# Side-chain substitutions in an antibody Fv against the lectin ELEL-1

The site on ELEL-1, an L-rhamnose-binding lectin from Acroporidae, poses a mixed chemical problem. Its strands expose aromatic and aliphatic side chains, while neighbouring loops carry both positive and negative charges. An antibody must cover the nonpolar surface without burying charged groups unpaired. All structures and binding outcomes here come from computational prediction, not laboratory measurement.

Target sequence: MRVELYGCCDFLSIIVCEGQTKEIRCESASKIRVLWANYGRLHRKTCPHSSIKTIDCRASTSLNNVRNICQDKTACTLRSNSGSFGGDPCGGTYKYLLVGYKCEN

Starting Fv: VH: QVQLVQSGAEVKKPGASVKVSCETSGYTFTDDLISWVRQAPGHGLEWMGWIDPEDGDTNYAQKLQGRVTMTTDTSTSTAYMELRSLRSDDTAVYYCARGEKIMYILDYWGQGTLVTVSS VL: DIQMTQSPSSVSASVGDRVTITCRASQGIIFLLAWFQHKPGKAPKLLIYAAETLKSGVPSRFSGSGSGTDFTLTISSLQPEDFATYYCQQNHRDTFTFGQGTRLEIK

Structure prediction before any mutation:
Amino acid sequence: MRVELYGCCDFLSIIVCEGQTKEIRCESASKIRVLWANYGRLHRKTCPHSSIKTIDCRASTSLNNVRNICQDKTACTLRSNSGSFGGDPCGGTYKYLLVGYKCEN
Amino acid sequence: QVQLVQSGAEVKKPGASVKVSCETSGYTFTDDLISWVRQAPGHGLEWMGWIDPEDGDTNYAQKLQGRVTMTTDTSTSTAYMELRSLRSDDTAVYYCARGEKIMYILDYWGQGTLVTVSS
Amino acid sequence: DIQMTQSPSSVSASVGDRVTITCRASQGIIFLLAWFQHKPGKAPKLLIYAAETLKSGVPSRFSGSGSGTDFTLTISSLQPEDFATYYCQQNHRDTFTFGQGTRLEIK
């Protein structure tokens, strides 16, 4: 039997629609490693809304801001609003925060 | 367990239409998209479009706009893809796949349906 | 439209070899890149999404890297069951575009 990733890190994702707040929490004192993040809008059917002017919307600060809040913590709270990400990257478009992470010991 | 089961092989003449079905089970049908992908002999995978069973919204590949119609029947958890005005280069294996809505990933696929268009 | 170009078109390798396949997008796609394995007579199988995130149940010898326009799939120690065609696939702007495929043959 090959033993390549039994008990290895879970790759997880979370979505926080505009105006919502959500928690990431790792179990058993594991710590958060943020892999990727985007505040903006990348797809029409994610967090669907009538106000969509673009699906090519990203805040360049997304990864750094999420890492500042969550990296190496057992839990963190993420808010999906333009104020948390350095302003509105695309006016008139309902946005969301998308984060990929894993829990590591 | 998520499963997508497609209708059987079809043989068609140029100019005809074909309608392929994709019956789903193991998840809530309206939660995610259904995408259609085809592969012609000797060619790679080609995305054709998706449908959202929640509201009937669609997005078709530009090459196929005007020739393809995707529909669903939520009472049977079944998606359909109809391709009209068939040409010989539409000969392919046609797949349906579940398009997960958070990341837009194609995580579960049907077994494929061979459609042969010959004159 | 976004075009995806894979390299090489085919590769012949031995069991235990490290194999690297590259994929280039015609414009930036951030991390919106997936890798698929496709064997004759079977449906495509998702291996990796978001450039580097391994799908549950996929062996750890598969890994992905890259962002923006340049992406890599690596198989660290090739196994006999890895004979297949591999496709990259972008999922930016509500479309899905596949690369032309890389055929991996086992010597």

Numbering is sequential along each chain. Antibody residues are marked VH or VL, and unmarked residues belong to the target. Each step modifies the current lead, the best design up to that point.

## VL D94->E

VL D94->E is predicted to improve binding over the starting design and is carried forward. This CDR-L3 residue keeps its salt bridge and backbone hydrogen bond to R44 and still lies against H43 and I55, but no longer packs against R44. The pose shifts: VH L33, W50 and D52 lose their packing with K45, while CDR-H3 gains contacts with C8, F11 and L98. The longer acid may preserve its pairing while allowing the Fv to settle differently.

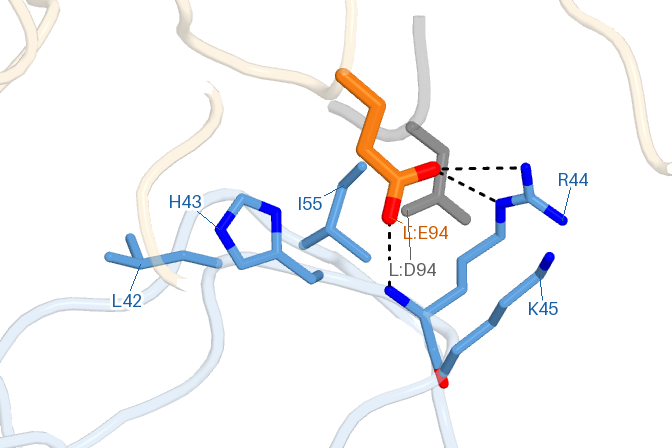
VL D94->E beside target H43, R44 and I55, with the old side chain gray, the new one orange and target residues blue. The close-ups each come from a single predicted structure, whose polar contacts are dashed; the text goes by what most predictions agree on, which may be fewer bonds.

## VH W50->F + VL L32->F

VH W50->F + VL L32->F strongly disfavors predicted binding and is discarded. VH position 50, in CDR-H2, has no stable target contact with either ring, and VL position 32, in CDR-L1, meets L42 before and after. Hydrogen bonds from VH R98 to C8 and VL S56 to D10 disappear, although contacts with Y6 and I15 form. The local contacts do not explain so large a decline.

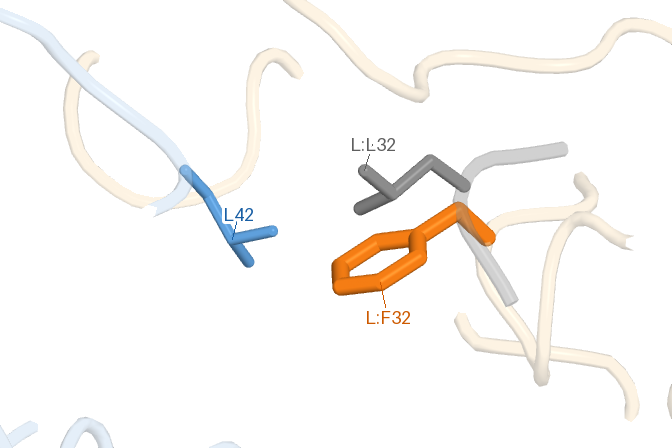
VL L32->F beside target L42.

## VL T53->N + VL N91->E

Predicted affinity after VL T53->N + VL N91->E is improved, and both substitutions enter the current lead. In CDR-L3, VL N91 has no persistent contact, whereas glutamate rests against H43 and hydrogen bonds to it. A carboxylate is a good acceptor for an imidazole NH. In CDR-L2, VL position 53 moves from L35 to W36, and elsewhere VL G28 gains a backbone hydrogen bond to R58. The histidine contact plausibly helps, but neither substitution is tested alone.

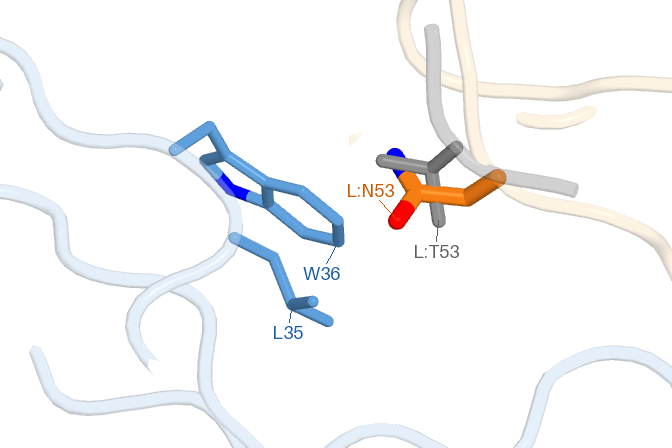
VL T53->N beside target L35 and W36.

## VH I102->F + VL I30->G

With VH I102->F + VL I30->G, modelled binding improves over the current lead, and both are retained. In CDR-H3, isoleucine contacts S13, while phenylalanine also reaches Y6, I15 and L98 and keeps the backbone hydrogen bond to H43. A broad ring suits this largely nonpolar patch. Glycine in CDR-L1 gives up packing with N38, L42 and R58, only grazing the last. Salt bridges also form from VL E52 to R67 and VL K55 to D10, so the gain cannot be assigned to the ring alone.

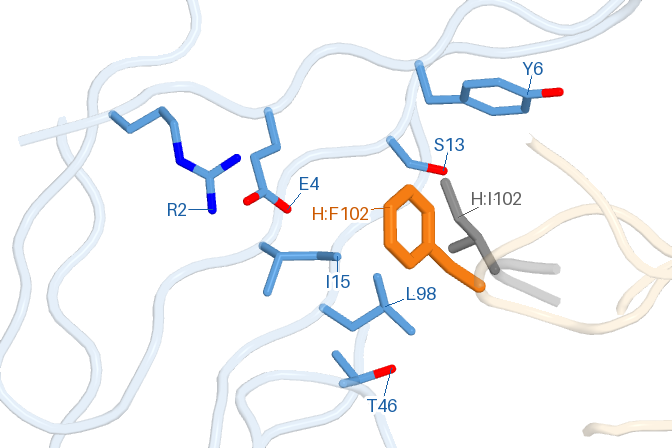
VH I102->F among target Y6, S13, I15 and L98.

## VL K55->N + VL E91->Q

VL K55->N + VL E91->Q disfavors predicted binding and is dropped. Both substitutions remove a charge. Asparagine in CDR-L2 loses the salt bridge to D10, and glutamine, though similar in size to glutamate, does not hold H43. Neither neutral amide tried at VL position 91 engages this histidine in the shifted pose, suggesting that the charge matters.

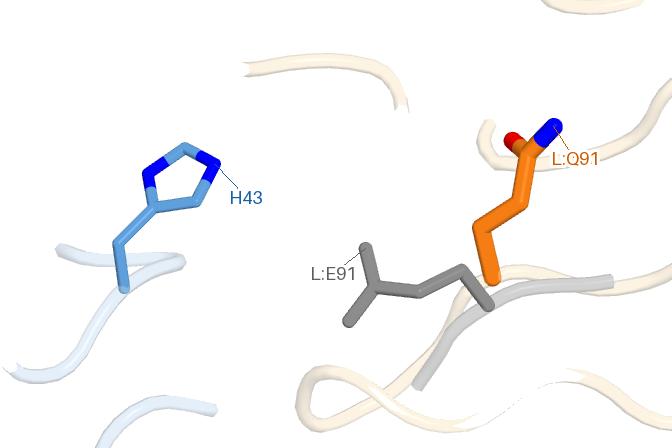
VL E91->Q beside target H43.

## VH D52->P

Computed affinity after VH D52->P is essentially unchanged, and the current lead stands. Proline removes a CDR-H2 salt bridge to K45, while VH D57 gains packing against that lysine. The neighbouring VH D55 and D57 probably supply enough negative charge.

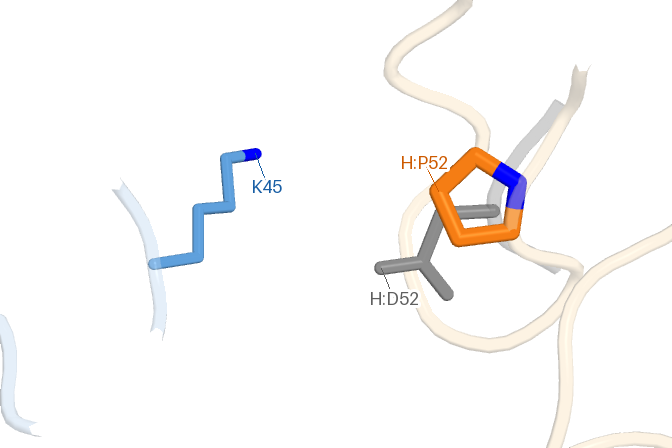
VH D52->P beside target K45.

## VL L54->V

With VL L54->V, predicted binding holds steady, and the substitution is not adopted. This CDR-L2 leucine only brushes D10, and valine has no lasting contact. The salt bridge from VL K55 to D10 also lapses at no evident cost. That points, indirectly, to VL E91->Q as the likelier cause of the decline seen when it accompanies VL K55->N.

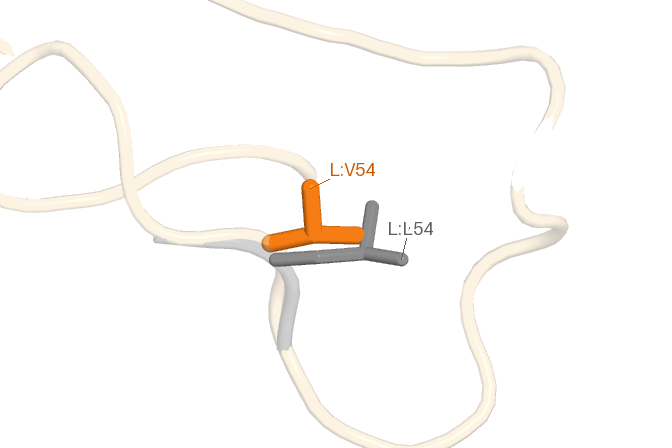
VL L54->V, with no target residue near enough to be drawn.

## VL E52->F + VL N53->I

VL E52->F + VL N53->I, within CDR-L2, disfavors modelled binding and is set aside. Phenylalanine forfeits the salt bridge to R67 on the target helix and finds no other partner. Isoleucine contacts L35, as asparagine does in the current lead, and VL F31 loses A37. The added hydrophobic surface apparently offers little in exchange for the charge pair.

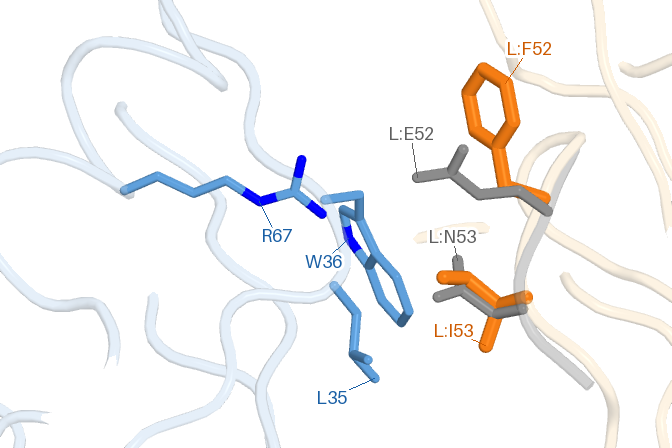
VL E52->F + VL N53->I near target L35, W36 and R67.

## VH I105->W + VL Y49->K

Predicted affinity after VH I105->W + VL Y49->K is reduced, so neither is kept. In CDR-H3, isoleucine sits against F11, whereas tryptophan leaves it and only skims W36. At the VL framework position, lysine retains tyrosine's contact with F11 but loses D10, forming no salt bridge despite its charge. The pose shifts, separating VH E100 from F11, VH F102 from L98 and VH M103 from W36. Either substitution could be disturbing this nonpolar packing.

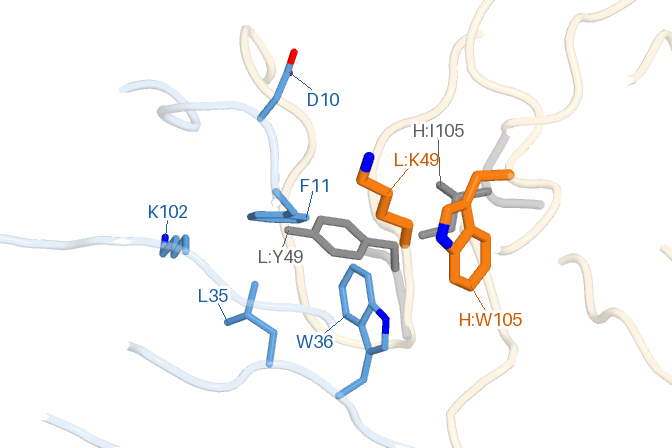
VL Y49->K + VH I105->W near target D10, F11 and W36.

## VH K101->R + VL Y49->H

With VH K101->R + VL Y49->H, computed binding stays level, and the current lead is unchanged. In CDR-H3, arginine reaches Y6 where lysine has no regular partner, but brings its positive charge near K45; these effects may cancel. Histidine keeps F11 and loses D10, just as lysine does at VL position 49, so that lost contact alone seems tolerable.

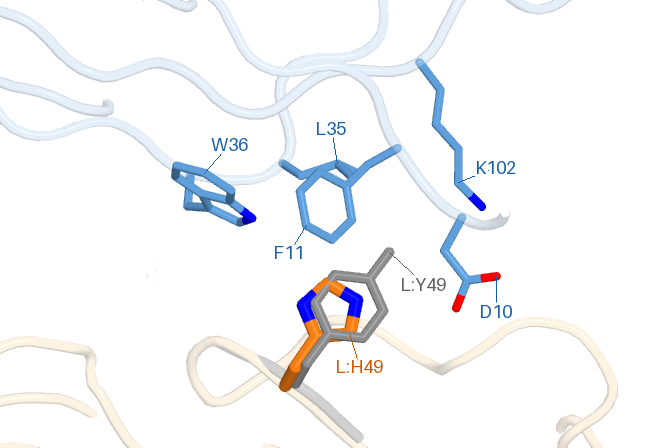
VL Y49->H near target D10 and F11.

## VL H92->K

VL H92->K has a neutral influence on predicted binding and is not retained. This CDR-L3 residue stays against D56, exchanging a hydrogen bond for a salt bridge. The lysine also lies near R58, whose like charge may offset the benefit.

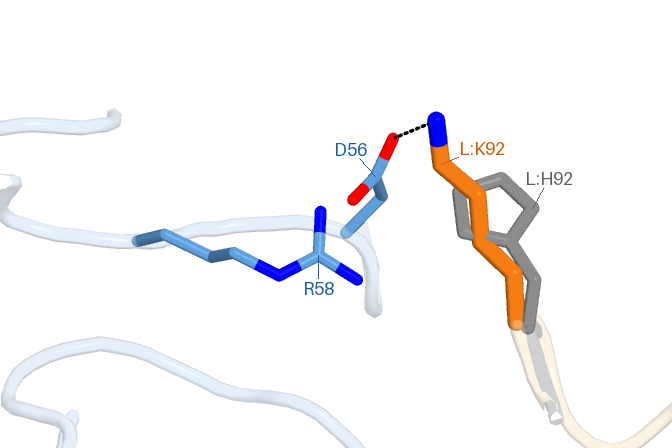
VL H92->K beside target D56 and R58.

## VL I29->L

Modelled affinity after VL I29->L is about the same, so isoleucine stays. It grazes R58 from CDR-L1, and leucine grazes both D56 and R58. Such marginal contact probably cannot discriminate between the isomers.

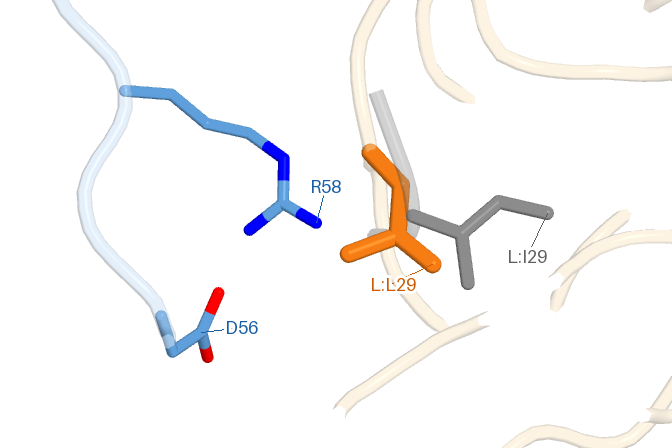
VL I29->L near target D56 and R58.

## VL E52->D + VL N53->M

With VL E52->D + VL N53->M, predicted binding deteriorates versus the current lead, and the pair is discarded. Aspartate keeps the charge but loses R67, presumably because it is too short. Methionine adds W36 to the L35 contact, while VL Y49 loses D10. Both pairs tried here break the R67 salt bridge, although both also make VL position 53 hydrophobic, so the causes remain entangled.

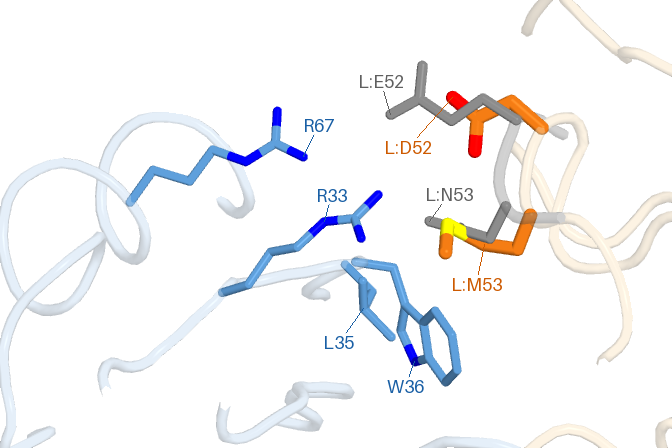
VL E52->D + VL N53->M near target L35, W36 and R67.

## VL L32->V

VL L32->V has little influence on computed binding and is not adopted. The shorter valine nearly loses the contact that leucine makes with L42, suggesting that this packing contributes little.

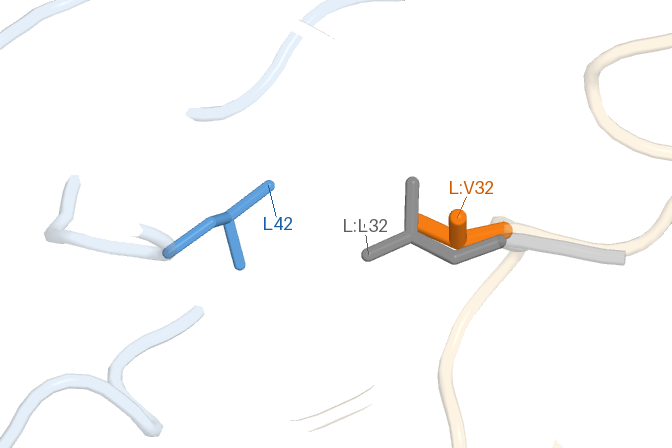
VL L32->V beside target L42.

## VH D31->Q + VH D57->S

Predicted affinity after VH D31->Q + VH D57->S is roughly unchanged, and the current lead remains. In CDR-H1, glutamine turns a faint contact with Y6 into packing. In CDR-H2, serine replaces a salt bridge to K45 with a hydrogen bond. As with VH D52->P, the remaining acids may suffice.

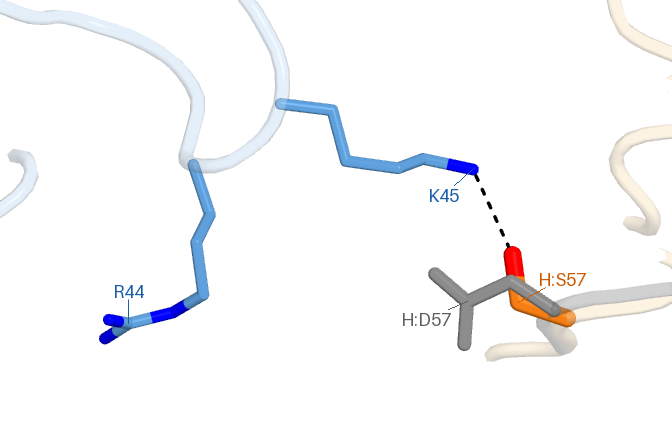
VH D57->S near target R44 and K45.

## VH Y108->H

With VH Y108->H, modelled binding holds steady, and tyrosine is kept. The smaller CDR-H3 ring largely withdraws from C9, and the VL K55 salt bridge to D10 lapses. Neither contact appears essential.

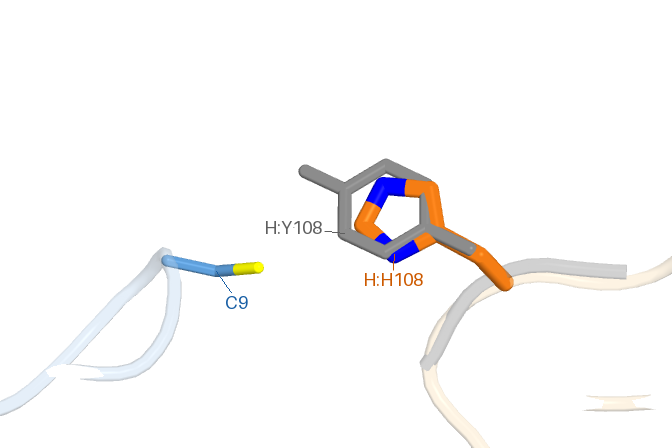
VH Y108->H beside target C9.

## The final design

The best design carries VH I102->F + VL I30->G + VL T53->N + VL N91->E + VL D94->E. It is predicted to bind far better than the starting Fv, and its interface is modelled with confidence.

Final Fv: VH: QVQLVQSGAEVKKPGASVKVSCETSGYTFTDDLISWVRQAPGHGLEWMGWIDPEDGDTNYAQKLQGRVTMTTDTSTSTAYMELRSLRSDDTAVYYCARGEKFMYILDYWGQGTLVTVSS VL: DIQMTQSPSSVSASVGDRVTITCRASQGIGFLLAWFQHKPGKAPKLLIYAAENLKSGVPSRFSGSGSGTDFTLTISSLQPEDFATYYCQQEHRETFTFGQGTRLEIK

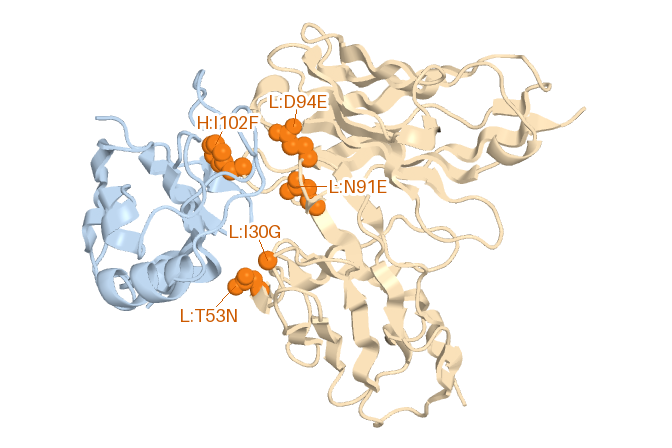
The final complex, with the target pale blue, the Fv pale orange and side chains that differ from the start as orange spheres.

## What the predictions favor at this site

The predictions favor nonpolar side chains over the target strands: an aromatic VH F102 across Y6, S13, I15 and L98, VH M103 and VL F31 against W36, and VH I105 and VL Y49 against F11. They favor glutamates at VL 91 for H43, at VL 94 for H43, I55 and the R44 backbone, and at VL 52 for R67. Only VL 94 is supported by a single substitution; the other preferences are inferred from paired changes or modelled contacts.

K45 is met by the acidic VH D52, D55 and D57, of which either VH D52 or VH D57 appears dispensable. Contacts with C9, D10 and L42 are also forgiving, and added positive charge near K45 or R58 brings no predicted gain.

The changes to avoid are those that accompany predicted losses: neutralizing VL E91, replacing VL E52 while making VL 53 hydrophobic, combining VH I105->W with VL Y49->K and, most of all, combining VH W50->F with VL L32->F.